Biochemist: The target is an iron transport-associated domain from Lachnospiraceae: MKNKFVKKLAAVATVATMAMGMSVSAFAAAGDTTTLATNLYKDGKYNASAVDSNLSMGNGAVEDTTYVENSDGTYTVTLNFKSSFKAMGMKGYLKEVDVDTNQDGTFGNDDYEVVHLDGDSSKAVIGITFTTDSIPTINTKYDAKFSINVLNVMPVNAKGDIVILPGVTE

The starting minibinder is: DDGGYSPSDYQEMYDRMRQFYRRNPDKLREIERLFRILLRSIEREIRFLERNGRFRSDRERREFRQLARDVRRDEEDVAREVRRRQ

Here is the predicted structure of the unmutated complex.
Amino acid sequence: MKNKFVKKLAAVATVATMAMGMSVSAFAAAGDTTTLATNLYKDGKYNASAVDSNLSMGNGAVEDTTYVENSDGTYTVTLNFKSSFKAMGMKGYLKEVDVDTNQDGTFGNDDYEVVHLDGDSSKAVIGITFTTDSIPTINTKYDAKFSINVLNVMPVNAKGDIVILPGVTE
Amino acid sequence: DDGGYSPSDYQEMYDRMRQFYRRNPDKLREIERLFRILLRSIEREIRFLERNGRFRSDRERREFRQLARDVRRDEEDVAREVRRRQ
Repeated sequence: MKNKFVKKLAAVATVATMAMGMSVSAFAAAGDTTTLATNLYKDGKYNASAVDSNLSMGNGAVEDTTYVENSDGTYTVTLNFKSSFKAMGMKGYLKEVDVDTNQDGTFGNDDYEVVHLDGDSSKAVIGITFTTDSIPTINTKYDAKFSINVLNVMPVNAKGDIVILPGVTE
Repeated sequence: DDGGYSPSDYQEMYDRMRQFYRRNPDKLREIERLFRILLRSIEREIRFLERNGRFRSDRERREFRQLARDVRRDEEDVAREVRRRQ
């Protein structure tokens, strides 16, 4: 386990070779899906100077963020989550999530679709999808409330911040 | 991968377990016992990394691997107890 050398590099696969200041749009072609690196941080603790610090214990559930340009010039954005993950030796999955996708500091007034594994609302949340007028930028932050089912026994509820990071185009 | 948790992250997880099992004192006692063992294993790993910054020898690499295995074993013991009914 290479994580053991300096206890660095949580499960986040951040590609540090991307130039600072590159806009997310530099990686997109019209009509193609663009993938953005994404982390979940402890509530209020994201630090752009130390992107590997203050990760939520729920960060293991985060896959990435993707977007595609629609024919009308809007963008369909998806926050993608794994169907299961492991933290501290325990398997869990994201059972429920609320996301402040319009970034107004409140929950419950956002227009998004929650995607569940197999289309089954009793199973893991694997996506949050919504439409925006603009490409998500690096350091875009979405407040989140989430519930994780640990080992099918213990619910864990928390708040955190979902943050867009520099990504790698395929 | 699930690496990179701090001792305070483990303490937070224990606090959540204590709340969840608050009406089952026998279960909580066993969880607490296993979690103390886990925290000690984590502290040994951290102290090793603080002393050795970088591994210079095969002996140091082997020692670190054993410390990492101890943490994983102790994590698994907690997880097994959580999964066990009653």

Structural biologist: All the structures and binding effects we discuss are computed predictions, not measurements.

Biochemist: How would you characterise the binding outcome of R16L, in the binder's first helix?

Structural biologist: Predicted binding improves, making this variant the incumbent. Arg16 rests on target Val156 and hydrogen-bonds to the Asn157 backbone. Leucine keeps only the valine contact, which plausibly suits a nonpolar side chain. The pose also shifts, giving binder Glu12 a salt bridge to target Lys42.

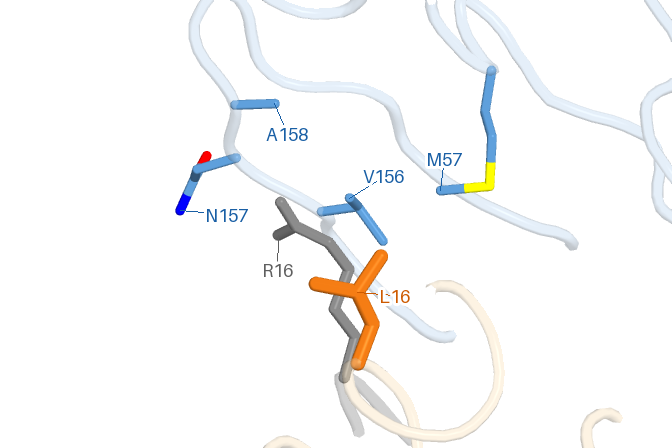
R16L is shown with the old side chain gray, the new one orange, and target Met57, Val156, Asn157 and Ala158 blue. These views use one predicted model apiece and draw its polar contacts as dashes; the text follows the consensus of the predictions, so the two can differ.

Biochemist: Is D2L, in the opening loop, with E12N in helix 1 enhancing, neutral or detrimental?

Structural biologist: Strongly enhancing for predicted affinity, and both carry forward. Asp2 only grazes target Leu55, while Glu12 meets Lys42 and Met57; neither replacement holds a steady contact. The binder repositions: helix 3 gives up contacts, and helix 2 brings Glu30, Leu34 and Ile37 against target Val153, Met154 and Met90, respectively. That new packing may explain the gain, though neither mutation can be credited alone.

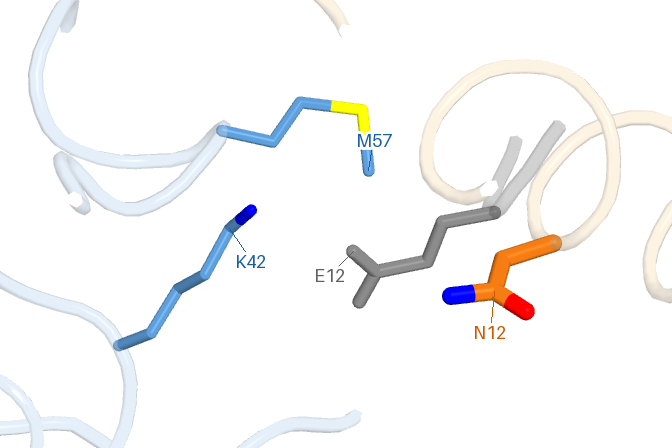
E12N is shown beside target Lys42 and Met57.

Biochemist: True or false: a variant with D9Y, M13V and F20L, all in helix 1, binds about as well as the incumbent?

Structural biologist: False; it is predicted to bind far worse and is dropped. In the incumbent, Asp9 pairs with target Lys42, Met13 lies against Met57, Met88 and Met90, and Phe20 covers Val153, Met154 and Pro155. The variant has no reliable pose, so I can only infer a cost from removing the charge and shrinking the hydrophobic side chains.

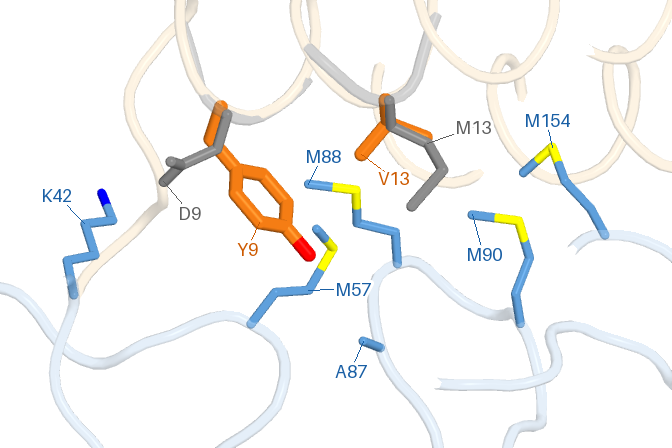
D9Y and M13V are overlaid on the earlier pose, near target Lys42, Met57, Met88 and Met90.

Biochemist: What does L38F, in helix 2, do to binding?

Structural biologist: Predicted binding is essentially unchanged, so Leu38 stays. Leucine touches target Met88, and phenylalanine also reaches Met90. Other contacts appear, but binder Ser41 leaves target Met88, so gains and losses may cancel.

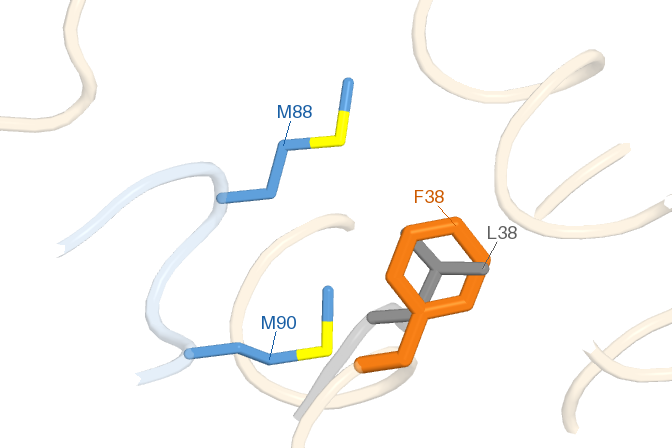
L38F is shown with target Met88 and Met90.

Biochemist: How would you classify L34I with I37A, in the same helix?

Structural biologist: Neutral in the prediction, and neither is kept. Binder position 34 retains target Leu151 and trades Met154 for Val153. Alanine at 37 keeps target Met90 but loses Gly89, and binder Ser41 again leaves Met88. This stretch seems to tolerate some nonpolar reshuffling.

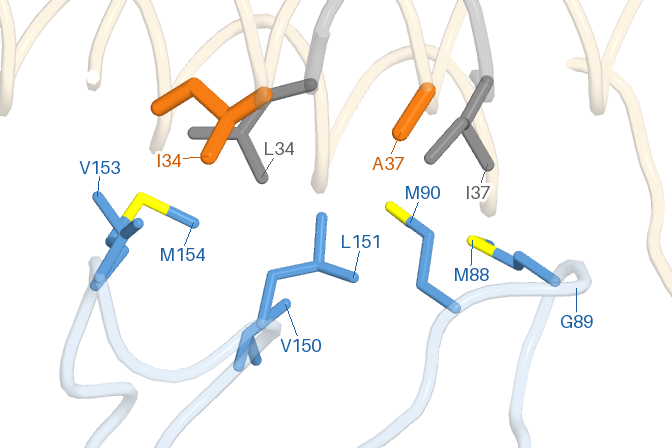
L34I and I37A appear with target Gly89, Met90, Leu151, Val153 and Met154.

Biochemist: Suppose I claim that R33Y, L38M and S41F, also in helix 2, together leave binding about equal.

Structural biologist: False; modelled binding is worse, and the incumbent stands. Tyr33 meets target Leu151 as arginine does. Met38 loses leucine's hold on target Met88, while Phe41 adds Gly89 to serine's Met88 contact. These modest changes don't clearly explain the decline.

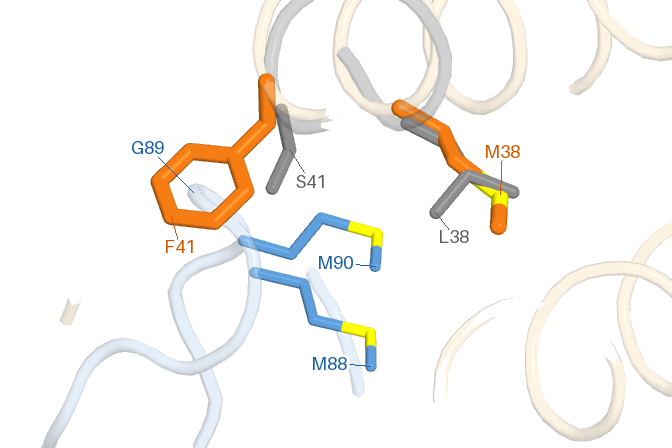
S41F and L38M are shown near target Met88, Gly89 and Met90.

Biochemist: Characterise the outcome of Y5W, in the opening loop.

Structural biologist: Predicted binding is severely impaired, so Tyr5 stays. Tyrosine fits against target Ala87 and Met88, whereas the tryptophan variant cannot be placed with confidence. Being aromatic is evidently not enough; the larger ring may not fit, or the hydroxyl may matter.

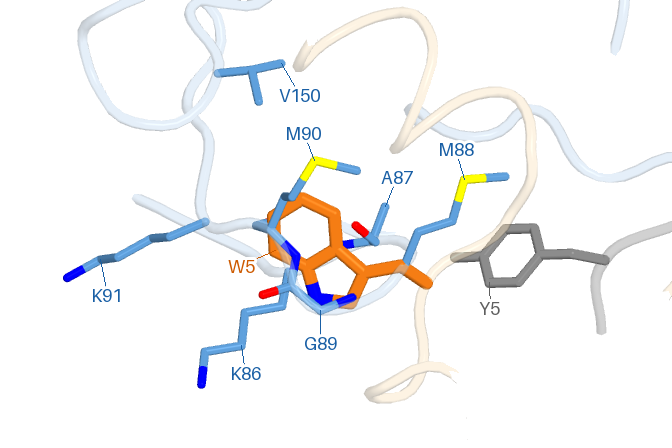
Y5W is overlaid on the earlier pose, near target Lys86, Ala87, Met88 and Gly89.

Biochemist: The next round combines Y10L, F20I and E30V. Enhancing, neutral or detrimental?

Structural biologist: Highly detrimental to computed affinity, and none is retained. Binder Tyr10 normally contacts target Met88, Phe20 spans Val153 to Pro155, and Glu30 touches Val153. Smaller aliphatic residues may cover these surfaces poorly, but no dependable pose emerges to show it.

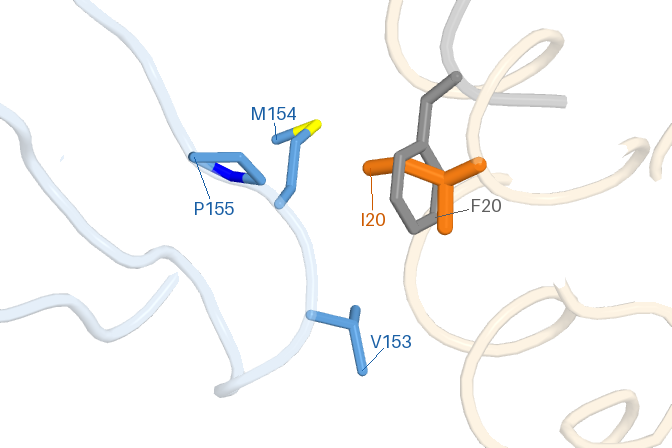
F20I is shown with target Val153, Met154 and Pro155.

Biochemist: True or false: Y10F alone roughly matches the incumbent?

Structural biologist: True, they are expected to bind about equally, and Tyr10 remains. Either ring sits on target Met88, suggesting the hydroxyl is dispensable. Binder Met13 loses touch with target Met57 at no evident cost.

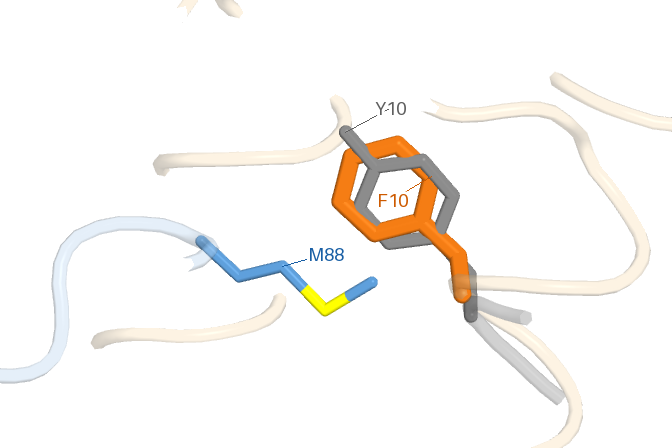
Y10F is shown beside target Met88.

Biochemist: How does binding fare with M17I in helix 1 and P25R in the following loop?

Structural biologist: It is predicted to be far weaker, so both are discarded. Met17 lies against target Met90 and Met154, while Pro25 has no lasting target contact. The variant's placement is uncertain. Isoleucine could disturb the packing, or losing proline could alter the loop.

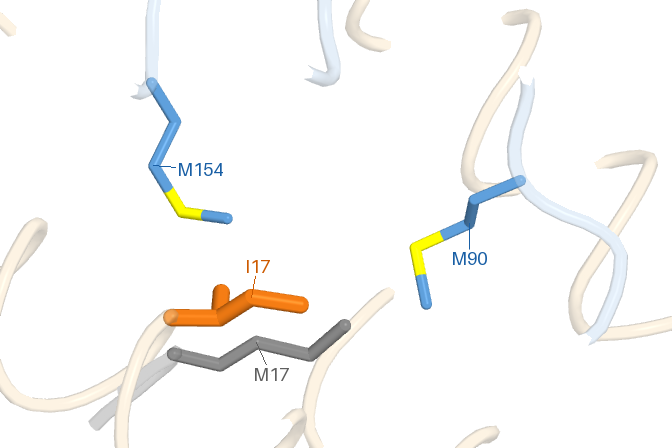
M17I is shown with target Met90 and Met154.

Biochemist: Classify the reversion L2D, together with I37L and the loop mutation R54L.

Structural biologist: Enhancing for predicted affinity; all three enter the incumbent. Unlike Leu2, Asp2 now nestles against target Lys86, Ala87 and Met88, and hydrogen-bonds to the Met88 and Gly89 backbone. Binder Tyr5 also gains a bond to the Met88 backbone. Leu37 keeps target Met90 and exchanges Gly89 for Leu151, while binder position 54 stays off the interface. A carboxylate suits backbone amides, so loop anchoring may help, but its share isn't isolated.

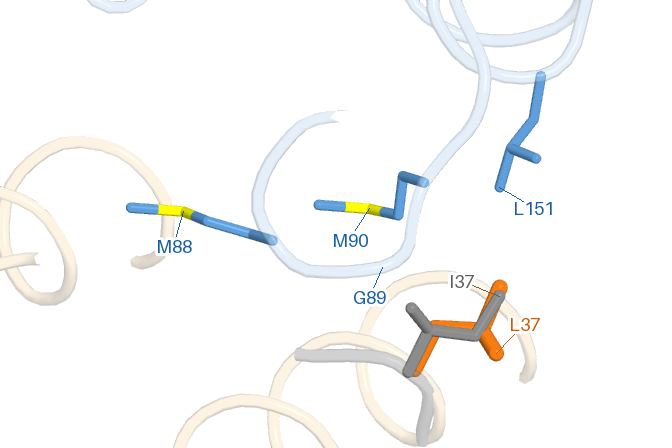
I37L is shown with target Met88, Gly89, Met90 and Leu151.

Biochemist: My claim is that N12E with M17V binds much like this incumbent. True?

Structural biologist: True, as modelled, so neither is adopted. Glu12 reaches target Met57, which Asn12 does not, while Val17 keeps Met154 but loses Met90. Binder Tyr5 loses its backbone bond, and Leu34 and Leu38 gain packing that may compensate. A branched residue at 17 can thus be tolerated, at least in this pairing.

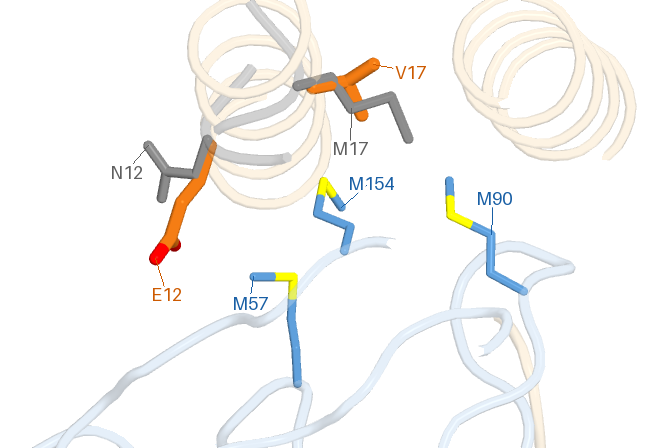
M17V and N12E appear with target Met57, Met90 and Met154.

Biochemist: What is the binding outcome of Y5L with L34F?

Structural biologist: Impaired, by prediction, and the incumbent holds. Leu5 keeps target Met57 and Met88 but lacks tyrosine's Ala87 contact and backbone bond, and binder Asp2 loses its bond to Gly89. Phe34 adds target Leu151 and Val153 to Met154, though binder Leu37 leaves Leu151. The loosened loop may outweigh the ring's wider reach.

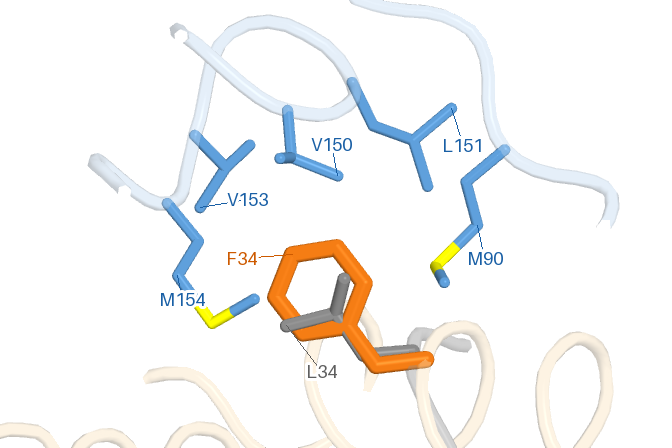
L34F is shown near target Met90, Leu151, Val153 and Met154.

Biochemist: Are D2F, M17Y and E30M together enhancing, neutral or detrimental?

Structural biologist: Sharply detrimental to expected affinity, so they are set aside. Phe2 loses all of aspartate's contacts, and binder Tyr5 loses its backbone bond. Tyr17 and Met30 keep their predecessors' partners, but binder Met13 leaves target Met90, and Phe20 leaves Val153. Both lost anchoring and disturbed packing could contribute.

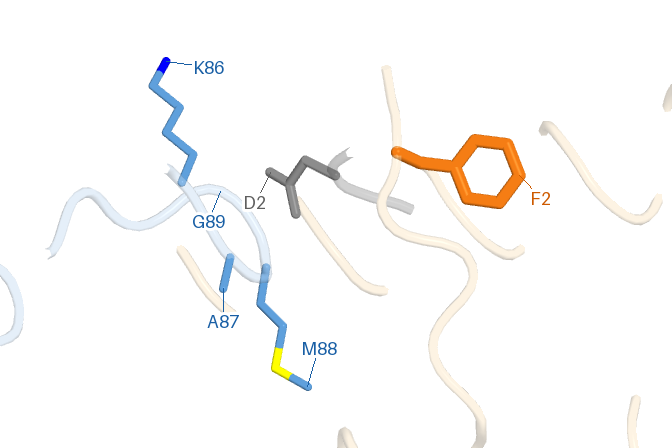
D2F is shown with target Lys86, Ala87, Met88 and Gly89.

Biochemist: True or false: combining Y5F, L16F and M17I leaves binding about the same?

Structural biologist: False; computed binding is far worse, and nothing carries forward. In the incumbent, Tyr5 bonds to the target's Met88 backbone, Leu16 touches Val156, and Met17 meets Met90 and Met154. The variant gives no trustworthy pose. M17I again accompanies a large drop, but never appears alone, so blame remains unsettled.

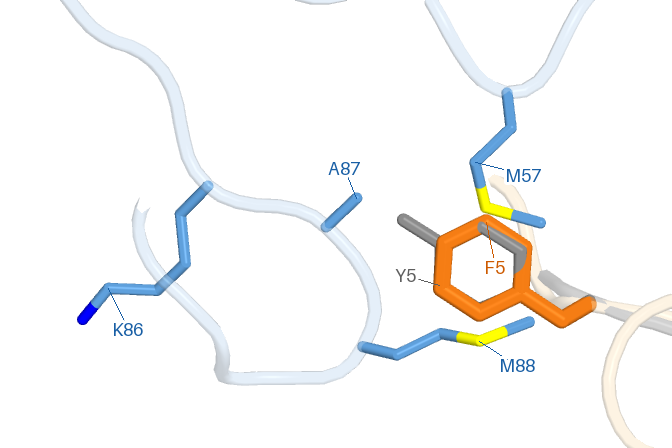
Y5F is overlaid on the earlier pose, beside target Met57, Lys86, Ala87 and Met88.

Biochemist: How would you characterise a round with Y5K, F20Y and L34H?

Structural biologist: Predicted binding is greatly impaired, leaving the incumbent in place. The pose shifts, Lys5 disengages, and binder Asp2 loses target Ala87 and Met88. Tyr20 keeps target Val153 but loses Met154. His34 adds target Leu151, and binder Met13 and Ser41 gain contacts, without rescuing it. More polar side chains probably suit these greasy surfaces poorly.

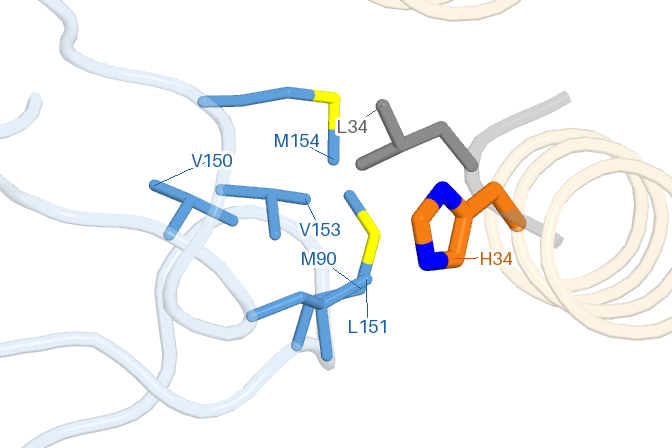
L34H is shown near target Met90, Val150, Leu151 and Met154.

Biochemist: Which design comes out best overall?

Structural biologist: The one carrying E12N, R16L, I37L and R54L, with Asp2 restored. It has a confidently modelled interface and is predicted to bind far better than the start: DDGGYSPSDYQNMYDLMRQFYRRNPDKLREIERLFRLLLRSIEREIRFLERNGLFRSDRERREFRQLARDVRRDEEDVAREVRRRQ

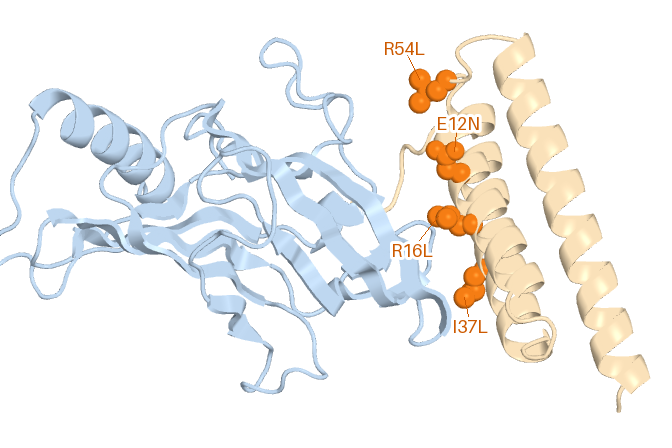
The final complex shows the target in pale blue and the binder in pale orange, with side chains that differ from the start as orange spheres.

Biochemist: So what does this target want from a binder?

Structural biologist: The predictions favor hydrophobic cover over target Met88, Met90, Leu151, Val153, Met154 and Val156. The binder's first helix supplies an aromatic ring at 10, flexible methionines at 13 and 17, Leu16 and Phe20. Its second supplies Leu34 and Leu37, flanked by Glu30, Arg33 and Ser41. Polar contacts complete the fit: binder Asp2 and Tyr5 bond to the target backbone around Met88, and Asp9 pairs with target Lys42.

They argue against replacing Tyr5, most directly with tryptophan. Changing Phe20 or putting isoleucine at 17 also looks risky, though that evidence comes only from combined mutations. Extra aromatic bulk in helix 2 brings no predicted gain in these variants, even where it touches more of the target.